# Shaping a nanobody to an HD domain-containing protein

An arginine closes the chain of this target, an HD domain-containing protein from Methanobacteriaceae, placing a long, positively charged side chain beside a stretch of β-strand. The binder is a nanobody, numbered sequentially like the target. Every structure and binding outcome described here is a model's prediction, not a measurement.

Target sequence: MENLARDDIDLKSHSTDRMKKRQIKVKWIYHCIISEKLGGILKQRSYRFRLYYPHPEKPHRYDLIIVVDIFHDLAKFINVVTTYEEEIECRVR

Starting nanobody: QVQLVESGGGPVEAGGSLRLSCAASGRTDSIYAMAWFRQAPGKEREFLSVLIPILGITSIADSVKGRFTMSRDPAKITVYLQMNGLKPEDTAVYYCAALRDFETFYPGNPREYDDWGQGTQVTVSS

Modelled complex:
């Protein structure tokens, strides 16, 4: 049975390589999106957004930042460009 | 510049369901996000849910997750809040809000939003 979040998310091989270097687990990305607990969003460009989610394993100290591009002509809705951890004190308010 | 009109509120018995609607008009092409809040008497406005159409993503407050669902009409700038398993503590005025543009956006903060509807009363009897 396929996960609905997986069908909505495109993880390119380049993004996967960055995640390995940063020790980011792919399951964290799916967990965040399914959780629907988006805590903040920063528009970097008309097509690129930083999504701030509570970190799935370290929510008291870190956000998981999921950077996405939107492409209206793709079969998937979200293209993950990169993902990293950021301390919650770094949030822009 | 954007007008929001909520509807669908009213009395309902505990355990019941309601679907609220929020219709947007005016400069709706400028809307980046639409959200639901509620305010019980003597309390601050409480974030319930937000939908960001350009990303196709939603966020929902822990207090109502599993009972409330936000959705939209793809043909219109109309959003809905489906409320199931209603409890007397859900009694409040429910507000629709819209954000027209942002650099940084924290959906749970009511100060983020540019436009607000007049609200619709939901009253849940025990």
């Amino acid at each position: 049975m396929e996960n609905l979040a997986r069908d909505d998310i495109d993880l390119k091989s380049h993004s996967t390589d960055r995640m390995k270097k940063r020790q980011i687990k792919v399951k964290w990305i799916y967990h965040c999106i399914i959780s629907e607990k988006l805590g903040g969003i920063l528009k970097q460009r008309s097509y690129r957004f930083r999504l701030y989610y509570p970190h799935p394993e370290k929510p008291h100290r870190y956000d998981l930042i999921i950077v996405v591009d939107i492409f209206h002509d793709l079969a998937k809705f979200i293209n993950v460009v990169t993902t990293y951890e950021e301390e919650i004190e770094c949030r822009v308010r | 510049q954007v007008q929001l009109v909520e509807s669908g509120g009213g009395p309902v018995e505990a355990g019941g369901s309601l679907r609220l609607s929020c219709a947007a008009s005016g400069r709706t092409d400028s809307i980046y996000a639409m959200a639901w809040f509620r305010q019980a008497p003597g309390k601050e406005r409480e974030f319930l849910s937000v939908l960001i159409p350009i990303l196709g993503i939603t966020s929902i407050a822990d207090s109502v997750k599993g009972r409330f669902t936000m959705s939209r009409d793809p043909a219109k700038i109309t959003v809905y809040l489906q409320m199931n398993g209603l409890k007397p503590e859900d009694t409040a005025v429910y507000y629709c809000a819209a954000l027209r543009d942002f650099e940084t956006f924290y959906p749970g903060n009511p100060r983020e939003y540019d436009d607000w509807g007049q609200g619709t009363q939901v009253t849940v009897s025990s």

Initially, the binder's CDR3 loop runs along a target strand, with backbone hydrogen bonds from E103 to target K43 and from F105 to target I41. CDR2 rests against target F49 and I70. Each mutant is made from, and compared with, the incumbent, the best design so far. All changes are in the binder.

## The target's C-terminus and the 36–38 loop

The CDR3 mutant T104L/Y106K/E112D ranks better and becomes the incumbent. Where threonine touched only target V92, leucine reaches L42, V92 and R93. K106 gives up tyrosine's contacts with target G40 and V92 but hydrogen-bonds to the R93 backbone, and D112 forms a salt bridge with R93 that the glutamate lacked. Broader nonpolar contact and charge pairing are both plausible contributors.

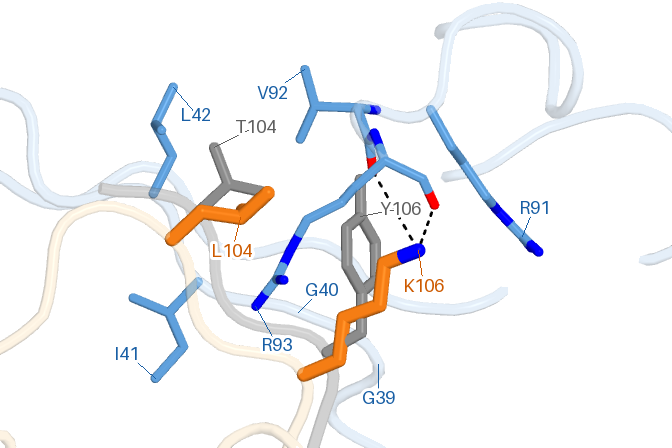
Y106K and T104L near target L42, V92 and R93, with old side chains gray, new ones orange and target residues blue. Each close-up shows one of several predicted models, with close polar atoms joined by dashes; only those that persist from model to model count as bonds in the text.

S59F/E103D ranks worse and is set aside. In CDR2, phenylalanine lies against target E36 and K37 but cannot make serine's hydrogen bonds to the E36 and L38 backbone. D103 keeps the backbone bond to target K43. Either the lost polar contacts or the shorter acid could be responsible.

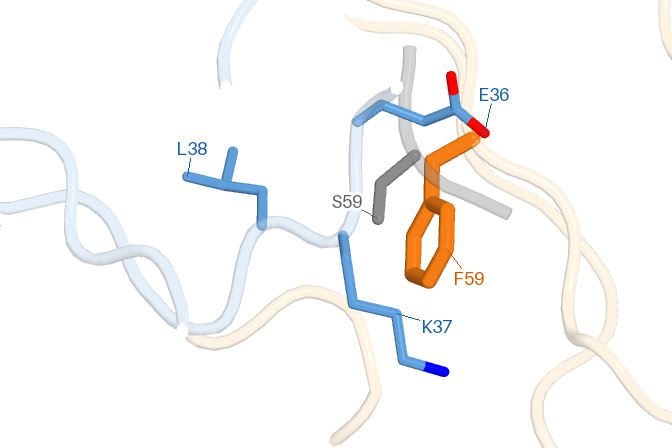
S59F beside target E36, K37 and L38.

N109D is predicted to be helpful and is carried forward. This CDR3 asparagine had no stable partner, whereas aspartate, nearly identical in shape, forms a second salt bridge with target R93. The added negative charge is the likely benefit.

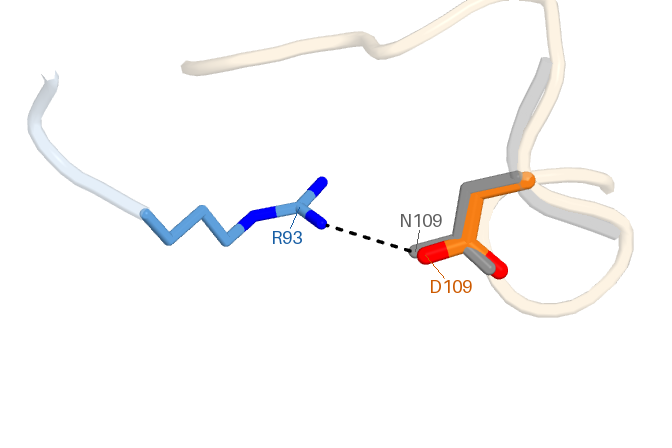
N109D beside target R93.

G56N/K106L ranks about level, so the incumbent stays. In CDR2, N56 loses glycine's backbone bond to target L4 and only grazes D8. L106 still rests on target R93, shedding both a hydrogen bond and an unfavorable pairing of positive charges. These effects may cancel.

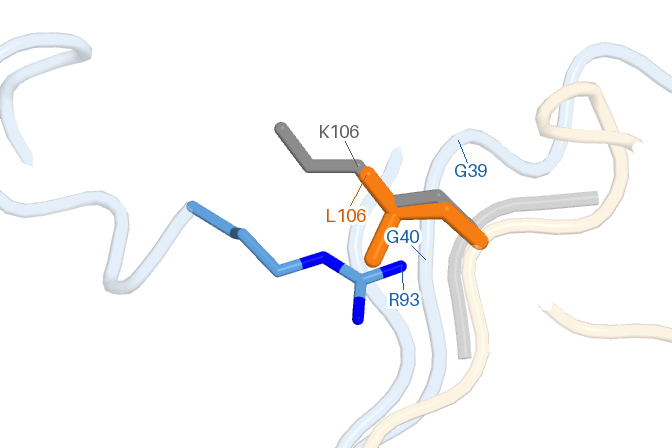
K106L near target G39, G40 and R93.

## The strand entrance and the CDR2 pocket

P107E is predicted to be very harmful and is rejected. The CDR3 proline only brushes target L38, G39 and G40, yet the mutant has no reliable docked structure. Proline may hold the loop in shape, or a charge may fit poorly here; the contacts cannot decide.

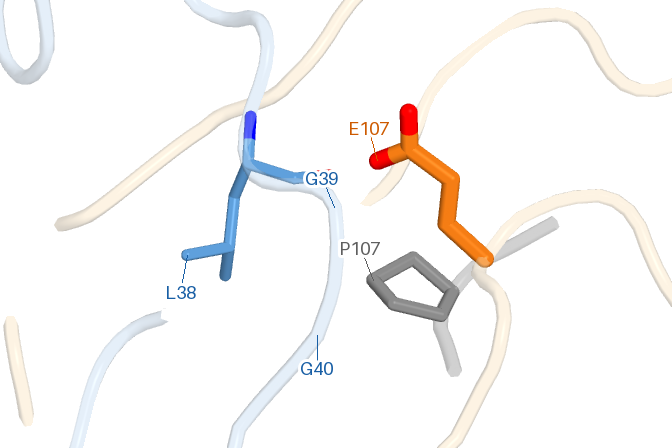
P107E near target L38, G39 and G40.

With I57V/K106N/P107L, the design ranks worse, and the changes are dropped. L107 contacts target L38 through I41 and bonds to the G39 backbone. However, N106 loses target R93, and V57 in CDR2 trades packing on target I78 for a backbone bond to E2. New contacts at one position need not repay losses elsewhere.

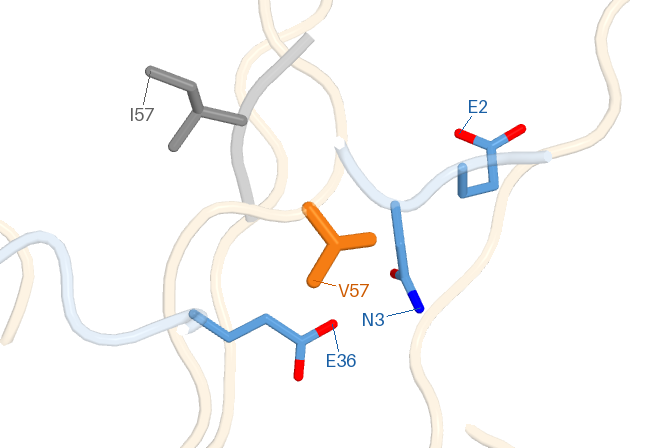
I57V near target E2, N3 and E36, with the old binder laid onto the new pose.

The CDR2 pair P53L/I57T ranks better, giving a new incumbent. L53 leaves target M1 and scarcely reaches H72, while T57 sits against L4 instead of I78. Their neighbors resettle: binder I52 now meets target L38, I54 meets F49, and L55 moves to L51. The gain may come from this reseating of the loop on hydrophobic residues.

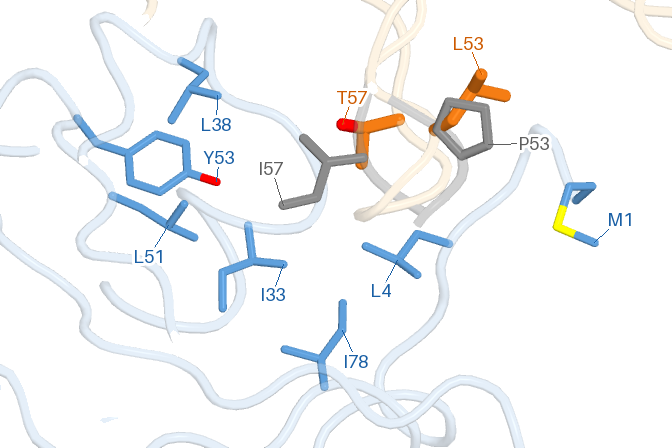
I57T and P53L among target M1, L4, I33, L38, L51 and I78.

## The strand edge

F102V ranks far worse and is discarded. This CDR3 phenylalanine spans target I41, K43 and F49. Valine cannot reach F49, and both backbone bonds to the strand disappear, suggesting that the ring helps position the neighboring main chain.

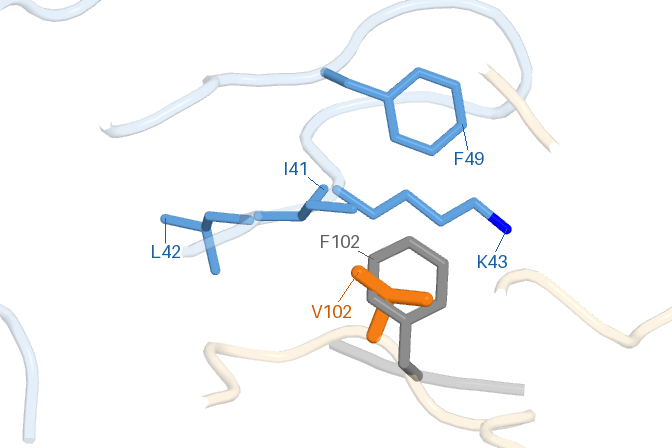
F102V against target I41, K43 and F49.

F102L is also predicted to be very harmful and is not kept. Leucine touches all three of the ring's partners, but the bond from binder E103 to target K43 is lost. Hydrophobicity alone seems insufficient; the size and flatness of phenylalanine probably matter.

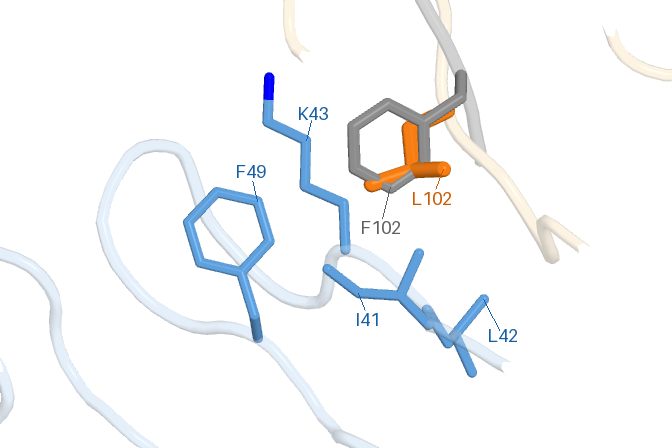
F102L against target I41, K43 and F49.

E103L/F105L ranks far below the incumbent, which stands. L103 turns to target L42, L105 drifts from I41 toward G39 and G40, and neither keeps its backbone bond. Binder F102 also loses target F49. Side-chain changes can thus undo main-chain pairing, a likely cause of the drop.

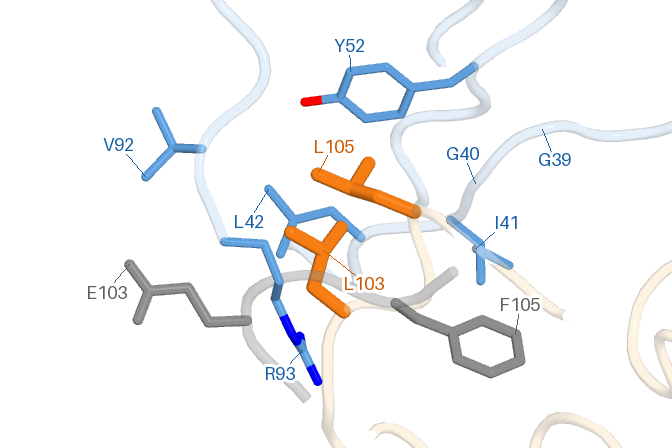
F105L and E103L near target G39 through L42, with the old binder laid onto the new pose.

## The hydrophobic face and the body of CDR3

Y32F/T57I is predicted to be harmless but brings no gain, so it is not adopted. In CDR1, F32 adds target I41 to its contact with F49, and I57 adds target I33 and I78 to L4. Meanwhile binder I54 and L55 switch partners. The extra nonpolar contact may simply redistribute the packing.

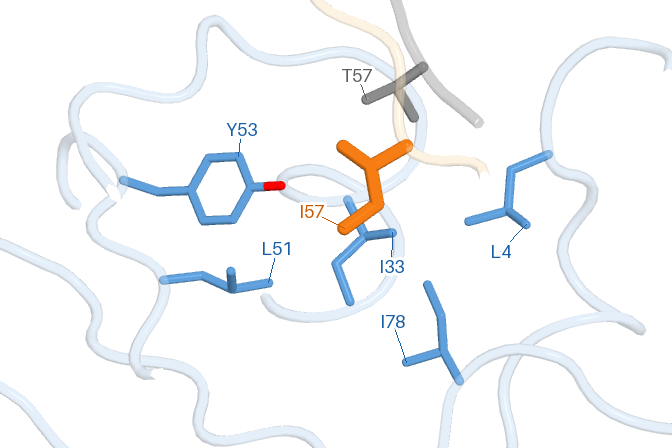
T57I among target L4, I33, L51, Y53 and I78.

I52T ranks worse and is left behind. Isoleucine in CDR2 packs against target L38, which the smaller, polar threonine hardly reaches. Binder S59 and I60 also lose their hold on target K37. A full hydrophobic side chain appears to steady this edge of the interface.

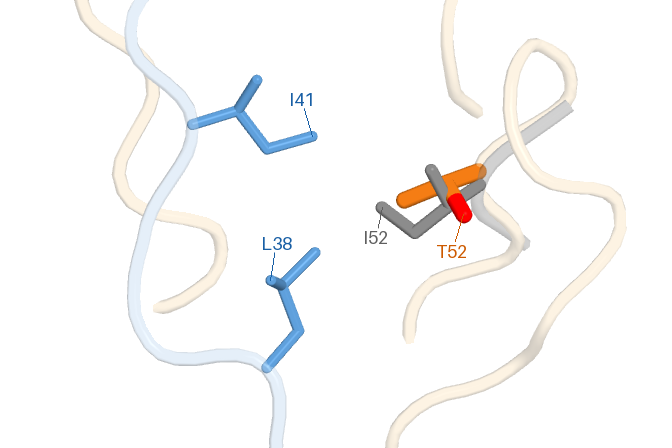
I52T near target L38 and I41.

L99V/G108D ranks better and takes over as incumbent. Neither CDR3 position has a stable target contact before or after, so contacts do not explain the gain. Effects on loop shape or overall charge are possible.

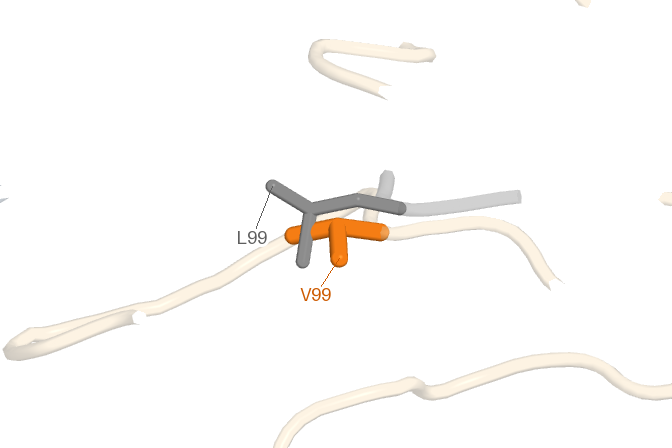
L99V, with no target residue close enough to be drawn.

For I54M/L55N/R111S the prediction is very harmful, and the incumbent remains. No trustworthy pose emerges. Previously I54 and L55 covered target F49 and L51, while R111 in CDR3 lay near the like charge of target R93. Putting polar asparagine on a hydrophobic surface is a reasonable suspect, though the three changes cannot be separated.

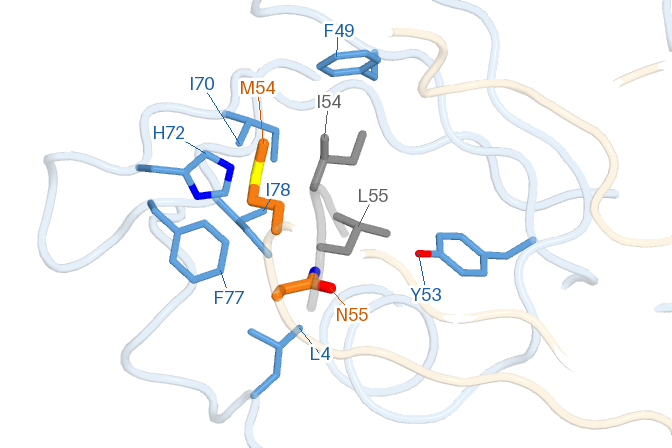
L55N and I54M near target F49, Y53, I70 and I78, with the mutant laid onto the earlier design's pose.

## Charges and side chains along the rim

E103R/F105D ranks far worse and is rejected. The binder shifts, R103 lands against target R93, and D105 leaves I41 to graze G39. Both backbone bonds to the strand are gone. A charge facing I41 and an arginine approaching another arginine are each chemically unpromising.

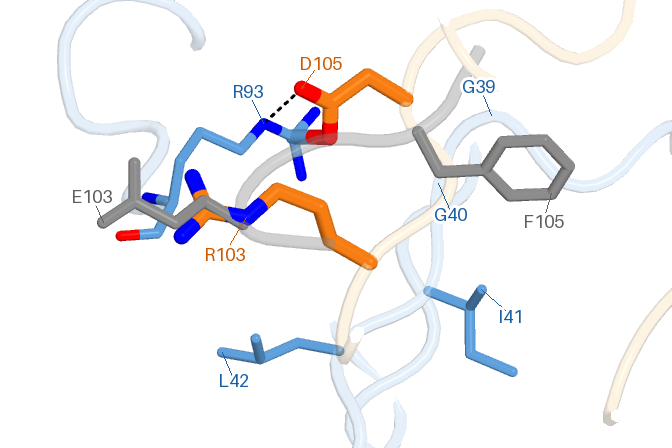
E103R and F105D near target G39, I41 and R93, with the old binder laid onto the new pose.

T57E/D112Y is likewise predicted to be very harmful and goes no further. E57 exchanges packing on target L4 for a hydrogen bond to target Y53. Y112 makes only glancing contact with target R93, and the salt bridges from both 112 and 109 vanish, which may account for much of the loss.

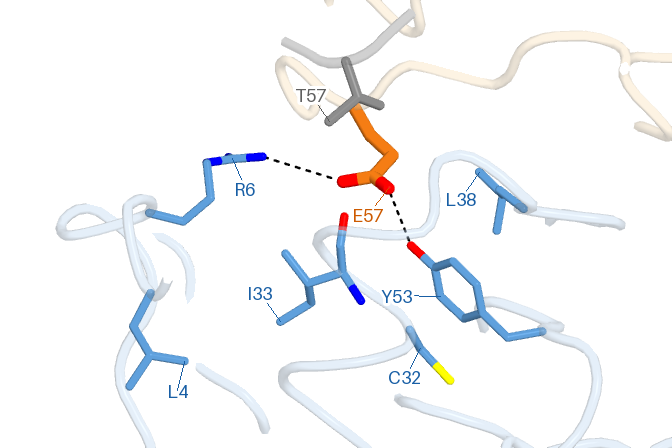
T57E among target L4, R6, I33, L38 and Y53.

D112W alone ranks far worse, leaving the incumbent in place. Tryptophan finds no stable contact, and binder D109 again loses target R93. Because this is a single change, it supports the inference that D112 helps hold the arginine where both acids can reach it.

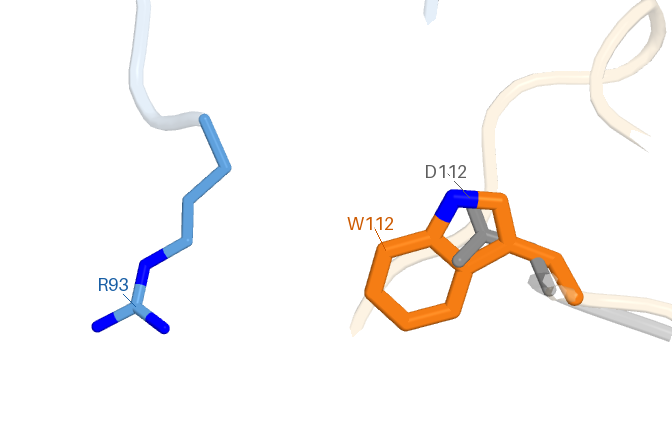
D112W near target R93.

E103M/K106E ranks worse and is not retained. M103 preserves the backbone bond to target K43, and E106 replaces lysine's packing and backbone bond at target R93 with a salt bridge. That new pairing looks favorable, so the contacts give no clear explanation. A further acid may be redundant, or E103 may be missed.

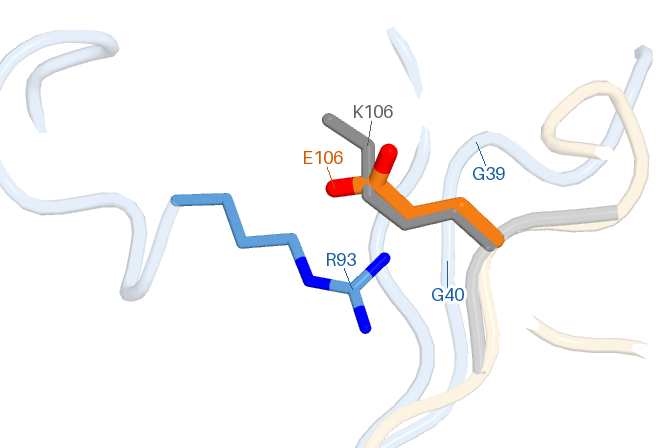
K106E near target G39, G40 and R93.

S59Y/F105L is predicted to be harmless, with no advantage to displace the incumbent. Y59 extends serine's contact with target K37 to E36 and L38. L105 loses the ring's packing on target I41 but keeps the backbone bond. Leucine can therefore be accommodated here, which casts suspicion on E103L in the earlier pairing, although Y59 could be compensating.

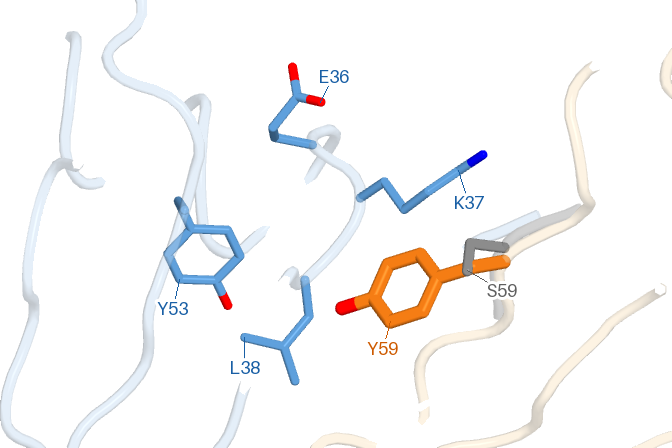
S59Y beside target E36, K37, L38 and Y53.

## What the target asks of a binder

The best design carries P53L/I57T/L99V/T104L/Y106K/G108D/N109D/E112D. It ranks far better than the starting nanobody, and its interface is predicted with confidence.

Final nanobody: QVQLVESGGGPVEAGGSLRLSCAASGRTDSIYAMAWFRQAPGKEREFLSVLILILGTTSIADSVKGRFTMSRDPAKITVYLQMNGLKPEDTAVYYCAAVRDFELFKPDDPRDYDDWGQGTQVTVSS

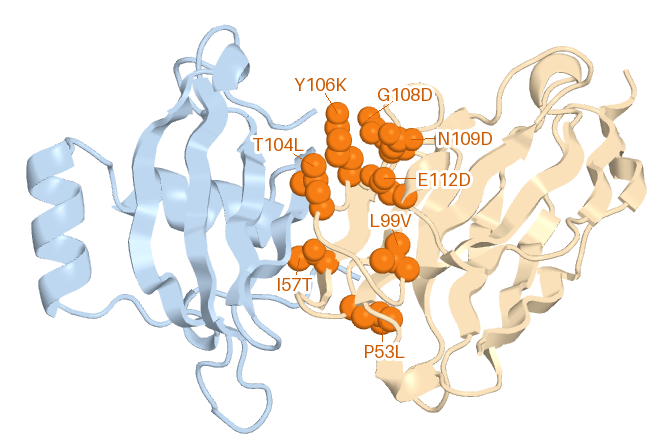
The final complex, with the target pale blue, the binder pale orange and side chains that differ from the start as orange spheres.

The predictions favor a CDR3 that pairs its backbone with target I41 and K43 through positions 105 and 103. Around that pairing they favor phenylalanine at 102 over target I41, K43 and F49, glutamate at 103, leucine at 104, a hydrophobic residue at 105 and proline at 107. Target R93 is best met by aspartates at 109 and 112. In CDR2, the preferred arrangement sets hydrophobic residues at 52, 54 and 55 against target L38, F49 and L51, with threonine or isoleucine at 57 beside target L4.

The same predictions argue against aliphatic replacements at 102, aromatic residues at 112, glutamate at 107 and polar substitutions on the hydrophobic face. Extra contacts are not reliably helpful, and mutants that lose the strand pairing or the salt bridges to target R93 consistently rank far worse.